The target was the tRNA nuclease CdiA C-terminal domain-containing protein.

Target sequence: MAQSKHDVKVKEKANSLKRQGWKVKADVKGYDRPDPIGKYKRIPDIQAEKAGARKIIEVETKDTMKRDKKQHETFRRSAAHRKRTSFEIEEV

Starting nanobody, numbered sequentially along the chain: QVQLVESGGGLVQAGGSLRLACIASGRTFSLRTMAWFRQAPGKEREFVAAINLLFGDTYYGESVKGRFTISRDNAKNTVYLQMNRLKPEDTAVYFCAASTRRKGSYVLEEEYQFWGQGTQVTVSS

All structures and binding changes described here were predicted by computer, and none was measured in the lab.

## Design 1: F55H+K103G

The binder's F55, in CDR2, rested against target D27, V28, K29 and R33. Its K103, in CDR3, formed salt bridges with target D45, E58, E60 and D68, touched H6 and hydrogen-bonded to the V59 backbone. Relative to the parent sequence (the best so far, here the starting nanobody), F55H+K103G weakened the predicted association and was dropped. No reliable placement emerged. Removing a positive charge from an acidic cluster was a plausible cause, although histidine's polarity may also have mattered.

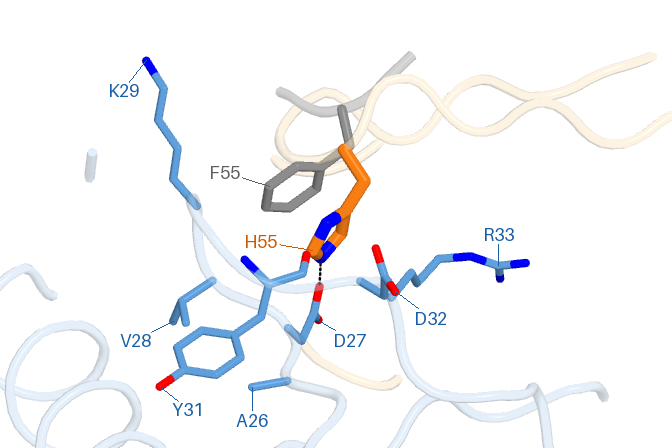
F55H beside target D27, V28, K29 and R33, with the old side chain gray, the new one orange and target residues blue. In every panel, a dashed line is a polar contact in that particular model; a bond that most other predictions lack is treated as absent in the text.

## Design 2: F55E+E111Y

This design changed F55 and the CDR3 residue E111, which had a salt bridge with target R42. Under F55E+E111Y, the interface was predicted to become much weaker, and the parent was kept. The binder's position was uncertain. Glutamate may have been repelled by target D27, and tyrosine could not replace the ion pair.

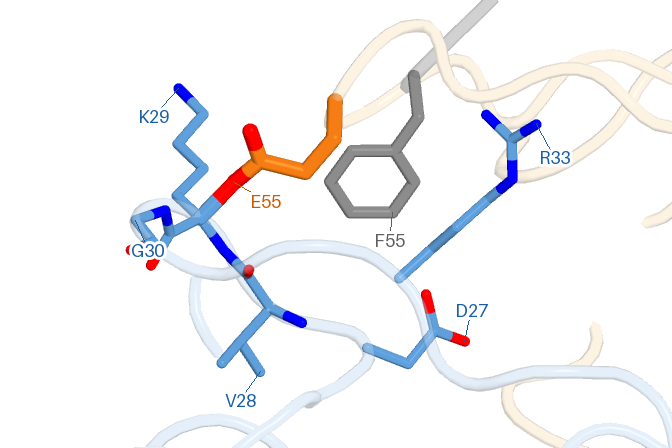
F55E near target D27, V28, K29 and R33.

## Design 3: R32Q+F55L+R101E

Besides F55, this design changed R32 in CDR1, which paired with target D7, and R101 in CDR3, which lay against the similarly charged target R67. In the prediction, R32Q+F55L+R101E seemed to hurt binding and was discarded. No dependable complex was obtained. Any benefit of reversing the charge near R67 may have been outweighed by losing the ion pair or the aromatic ring.

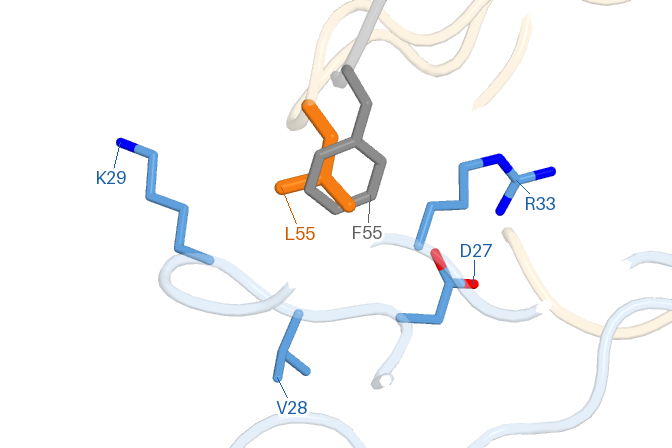
F55L among target D27, V28, K29 and R33.

## Design 4: R32L+G104P

R32 had its salt bridge to target D7, while G104 in CDR3 only grazed target K41, R42, I43 and Q71. Benchmarked against the parent sequence, R32L+G104P ranked lower for predicted binding and was set aside. The binding mode was unresolved. Leucine gave up the charge, and proline, which restricts the backbone, may have distorted the loop beside K103.

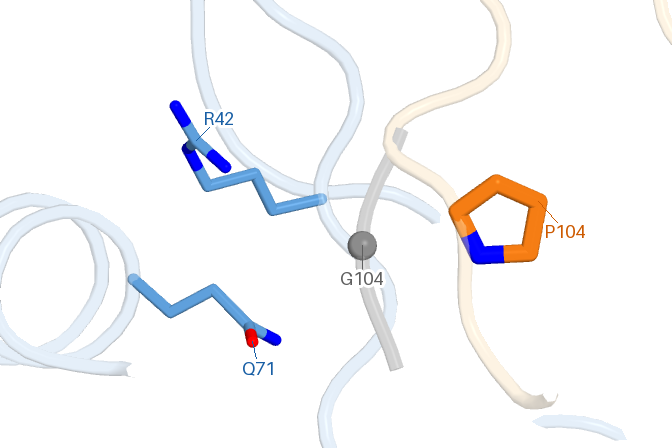
G104P with target R42 and Q71.

## Design 5: F55L+D57N+V107A

F55 and its CDR2 neighbor D57 both touched target R33, D57 through a salt bridge, while V107 in CDR3 leaned on target Y40. The F55L+D57N+V107A mutant looked like a large step backward in predicted binding and was not kept. It could not be placed reliably. Shrinking hydrophobic side chains while neutralizing D57 probably loosened both loops' hold.

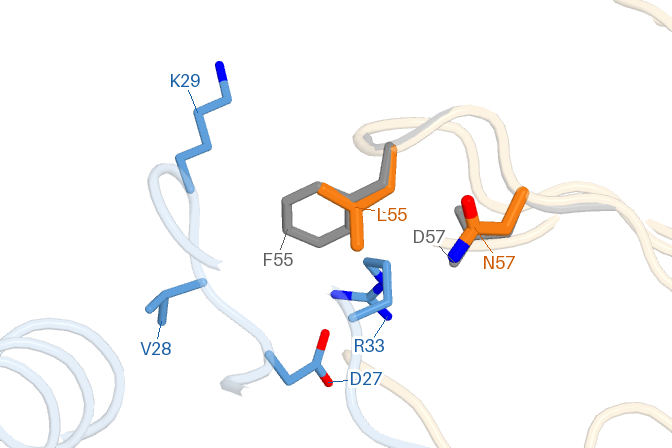
F55L+D57N, overlaid on the parent's pose, near target D27, V28, K29 and R33.

## Design 6: F55M+G104H

F55 covered the target patch of D27, V28, K29 and R33, whereas G104 made little contact. Relative to the parent sequence, F55M+G104H left the predicted association about the same, so the parent stayed. M55 retained the patch except for D27. H104 lay against target I43 and Q71, hydrogen-bonded to D45 and Q71, and made a backbone hydrogen bond with I43. Either both mutations were tolerated, or a gain at one offset a loss at the other.

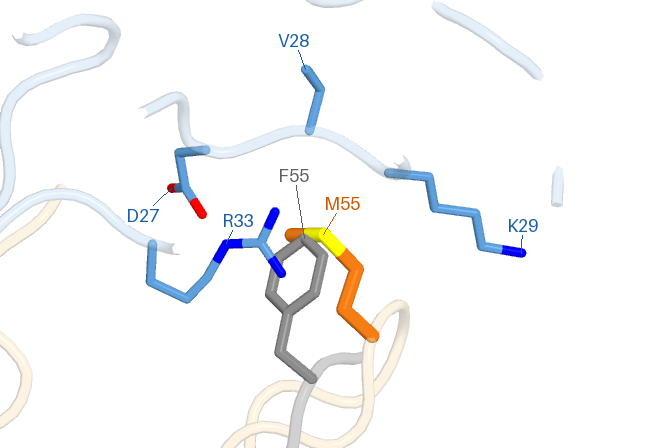
F55M against target D27, V28, K29 and R33.

## Design 7: R32Y+Y59F

R32 paired with target D7, and Y59 in CDR2 only brushed target I43. Under R32Y+Y59F, the modelled interface became stronger, and this design became the parent. Y32 made no lasting contact, but F59 settled against I43. Elsewhere, K103 gained a hydrogen bond to target H6 and S105 reached target R42, while R102 lost contact with H6 and R101 no longer faced the like charge of R67. The gain may have come from this resettling of CDR3 as much as from either new side chain. The R32 salt bridge was evidently dispensable here.

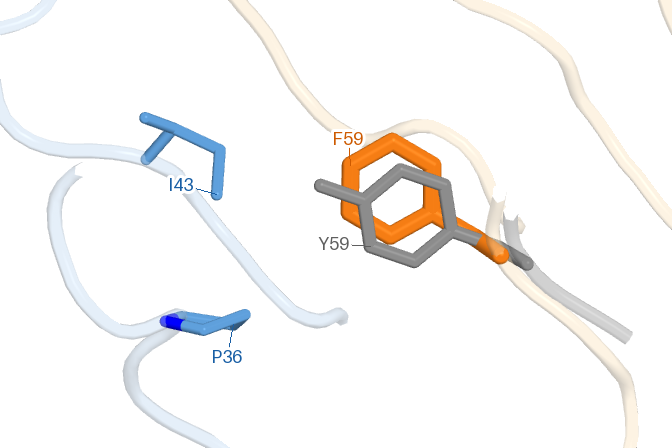
Y59F beside target P36 and I43.

## Design 8: Y32R+N52R

Y32 had no persistent target partner, and N52 in CDR2 made only glancing contact with target R33. As modelled, Y32R+N52R seemed to help binding, and it was carried forward. The restored R32 did not regain its salt bridge. R52 formed one with target D27 and lay against I43, while Y106 picked up target K41. Arginine's reach to D27 was the likeliest benefit, despite the nearby positive charge of target R33, though it was not tested alone.

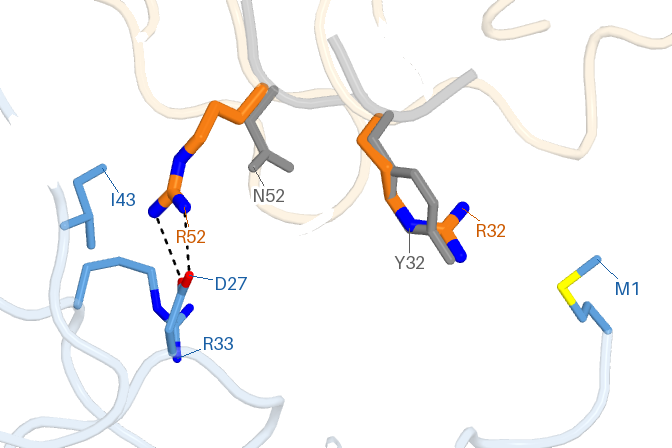
N52R+Y32R with target M1, D27, R33 and I43.

## Design 9: F55Q+K103H

F55 still occupied its patch, and K103 bridged target D45, E58 and E60 while hydrogen-bonding to H6 and the V59 backbone. Benchmarked against the parent sequence, F55Q+K103H ranked far lower for predicted binding and was dropped. No trustworthy arrangement was found. Histidine, shorter and mostly neutral, probably could not satisfy the acidic cluster, and glutamine offered less nonpolar surface than phenylalanine.

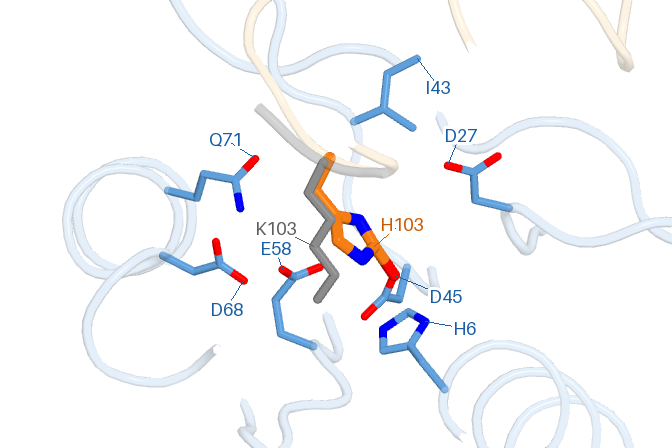
K103H near target H6, D45, E58 and D68.

## Design 10: K103G+S105A

K103 engaged the acidic cluster, while S105 hydrogen-bonded to the target's Y40 backbone and touched Y40 and R42. The K103G+S105A mutant looked like a major setback for predicted binding, and the parent remained. Its placement was uncertain. Losing both the lysine charge and the serine hydroxyl likely removed the polar contacts that located CDR3.

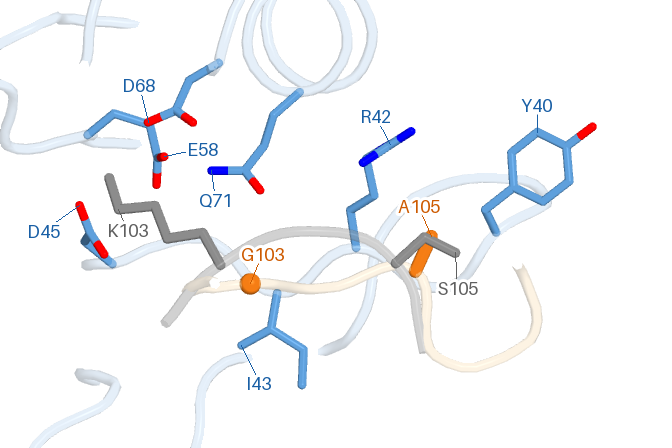
K103G+S105A with target Y40, R42, D45 and E58.

## Design 11: Y106W+V107D

In CDR3, Y106 lay against target K41 and I43, and V107 against target Y40 and K41. Relative to the parent sequence, Y106W+V107D greatly weakened the predicted association and was discarded. The complex was poorly defined. Tryptophan may have been too bulky, or aspartate too costly to shield from water against Y40.

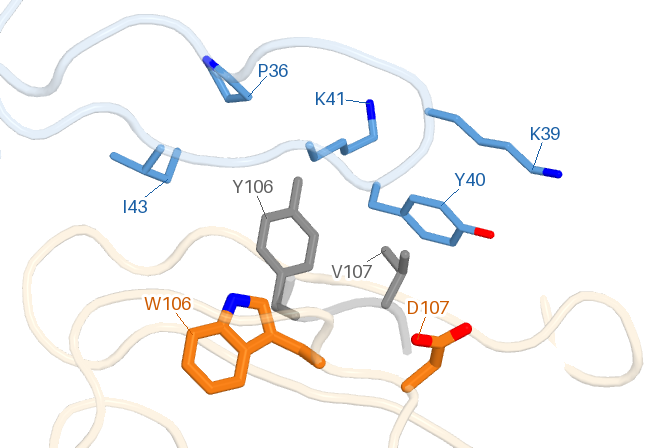
Y106W+V107D beside target Y40, K41 and I43.

## Design 12: F55E+Y106D

F55 covered target D27, V28, K29 and R33, and Y106 covered target K41 and I43. Under F55E+Y106D, the interface was expected to become far weaker, so neither mutation was kept. No clear binding mode emerged. Nearby positive charges apparently did not make acids good substitutes for the rings, perhaps because lysine and arginine also present long nonpolar stems.

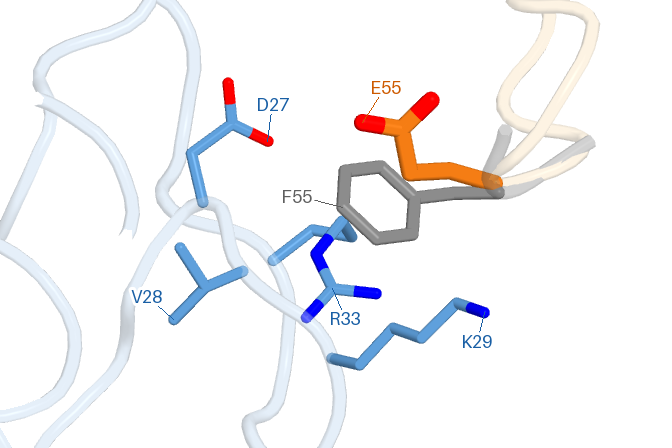
F55E, overlaid on the parent's pose, near target D27, V28, K29 and R33.

## Design 13: F55Y+D57G

F55 held the same patch, while D57 now only skimmed target R33. In the prediction, F55Y+D57G seemed to hurt binding badly and was dropped. There was no dependable structure, and the parent's contacts did not explain so large a loss. The added hydroxyl may have fitted poorly, or glycine may have loosened CDR2.

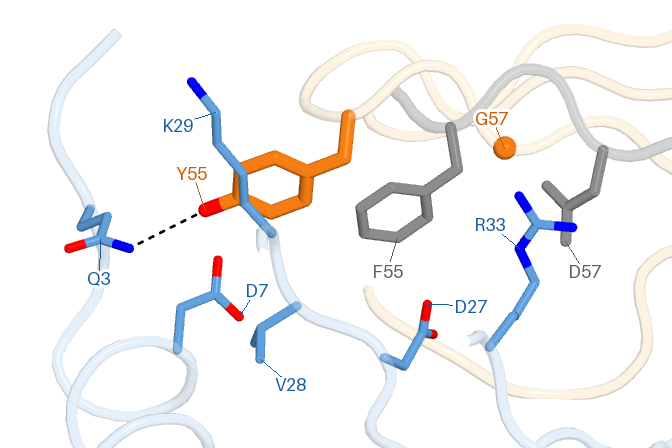
F55Y+D57G near target D27, V28, K29 and R33.

## Design 14: F29S+F59Y+E109P

F29 in CDR1 grazed target M1, F59 lightly touched target P36 and I43, and E109 in CDR3 had no steady partner. Benchmarked against the parent sequence, F29S+F59Y+E109P ranked higher for predicted binding and became the new parent. The restored Y59 rested on P36 and I43, while F55 lost contact with target D27. Neither S29 nor P109 held on to the target. Closer packing at 59 or a proline-stiffened CDR3 could have helped, but the contacts did not settle which mutation mattered.

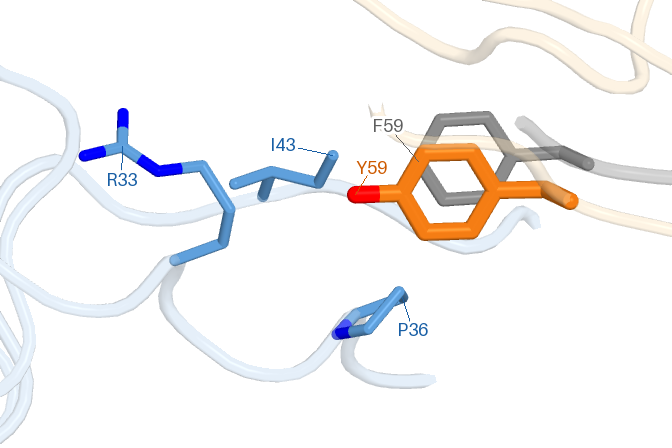
F59Y with target R33, P36 and I43.

## Design 15: K103G+S105A+V107P

K103 bound the acidic cluster, S105 bonded to the target's Y40 backbone, and V107 touched target Y40 and K41. The K103G+S105A+V107P mutant looked like a step backward in predicted binding and was not retained. The binder shifted. G103 made a backbone hydrogen bond with target I43, while A105 and P107 touched Y40. R32 regained target D7, R52 exchanged its D27 salt bridge for a hydrogen bond to the K41 backbone, and L54 replaced F55 against V28. These contacts apparently could not make up for those lost, particularly the lysine's.

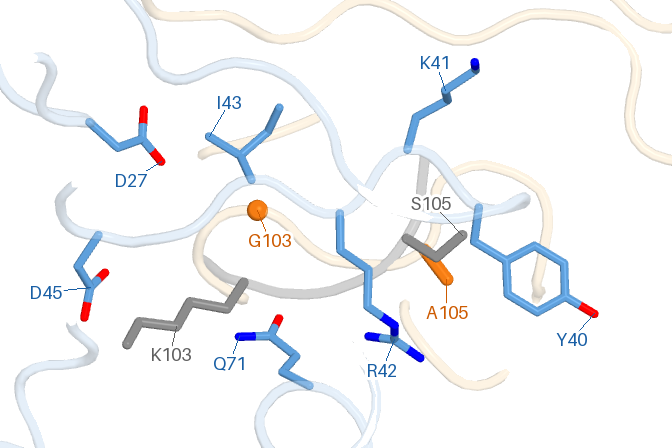
K103G+S105A with target Y40, R42, I43 and D45.

## Design 16: F55W+D57P+Y106T

F55 touched target V28, K29 and R33, D57 touched R33, and Y106 spanned target P36, K41 and I43. Relative to the parent sequence, F55W+D57P+Y106T sharply weakened the predicted association and was dropped. W55 covered its patch and added D27, and P57 stayed against R33, but T106 scarcely reached K41 and I43. R52 also lost target I43, and K103 its hydrogen bond to target H6. Losing the tyrosine's broad surface was a likely cause, although proline may have strained CDR2.

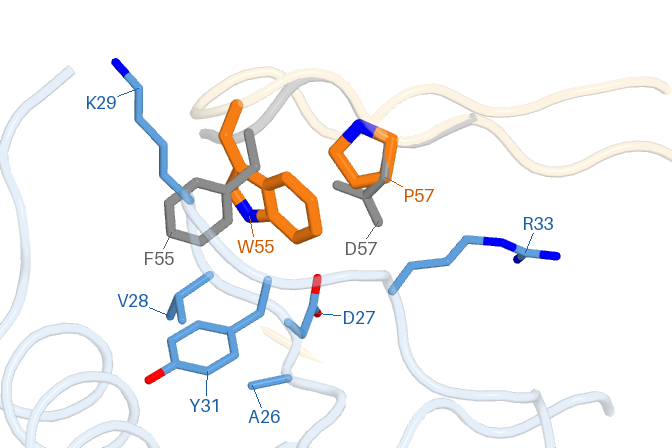
F55W+D57P near target D27, V28, K29 and R33, with the parent overlaid on the new pose.

## Design 17: D57Q+Y106L

D57 lay against target R33, and Y106 against target P36, K41 and I43. Under D57Q+Y106L, the computed interface became much weaker, and the parent was kept. Q57 still touched R33. L106 retained K41 and I43 and made backbone hydrogen bonds with target Y40 and K41, but lost P36. The contacts only partly explained the drop: leucine may have covered too little surface, or the charge of D57 may have mattered near R33.

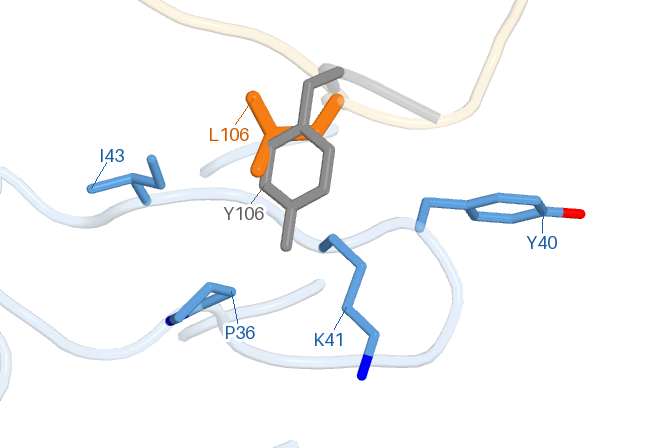
Y106L among target P36, Y40, K41 and I43.

## Design 18: R52S+R102P

R52 paired with target D27 and touched I43, while R102 in CDR3 paired with target D7. As modelled, R52S+R102P seemed to hurt binding severely and was discarded. The binder could not be positioned with confidence. Each loop lost a salt bridge, which probably drove the decline, and proline may also have disturbed neighboring K103.

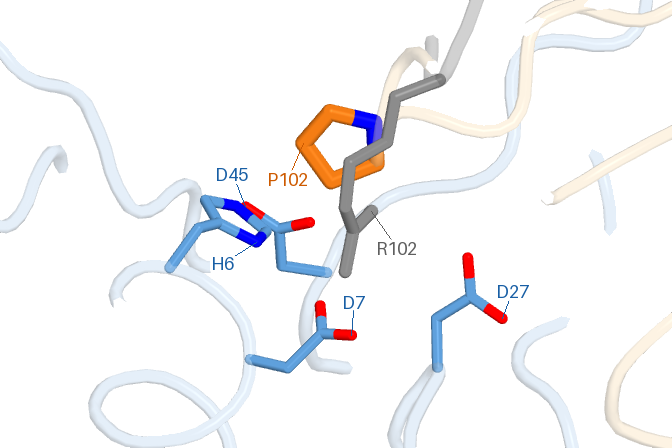
R102P with target H6, D7, D27 and D45.

## The resulting sequence

Design 14 was the best overall, with a confidently modelled interface and far better predicted binding than the starting nanobody. Because positions 32 and 59 had reverted, its net mutations were F29S+N52R+E109P.

Final sequence: QVQLVESGGGLVQAGGSLRLACIASGRTSSLRTMAWFRQAPGKEREFVAAIRLLFGDTYYGESVKGRFTISRDNAKNTVYLQMNRLKPEDTAVYFCAASTRRKGSYVLPEEYQFWGQGTQVTVSS

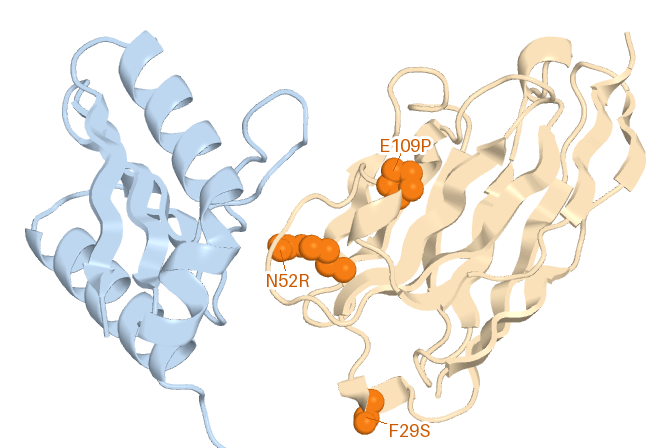
The final complex, with the target pale blue, the binder pale orange and side chains that differ from the start shown as orange spheres.

## What the predictions favored

The predictions favored long, positively charged binder side chains facing the target's acids: K103 at D45, E58 and E60, R102 at D7, and R52 at D27. They also favored aromatic and nonpolar cover, with binder F55 on target V28, K29 and R33, Y59 and Y106 on P36 and I43, and V107 and L108 on Y40. Binder S105 supplied a hydrogen bond to the target's Y40 backbone, and D57 lay against R33.

Every design that replaced K103, S105, Y106, V107 or D57 had weaker predicted binding, as did those placing proline at 102 or 104. At position 55, only methionine appeared in a design that held level. Mutations always came in groups, so these preferences remained inferences. On that evidence, the changes to avoid were removing the positive charges that met the target's acids, shrinking the rings, and putting acids in place of hydrophobic contacts. Binder positions 29, 32 and 109, which made no steady target contact in the final design, appeared to leave more room for variation.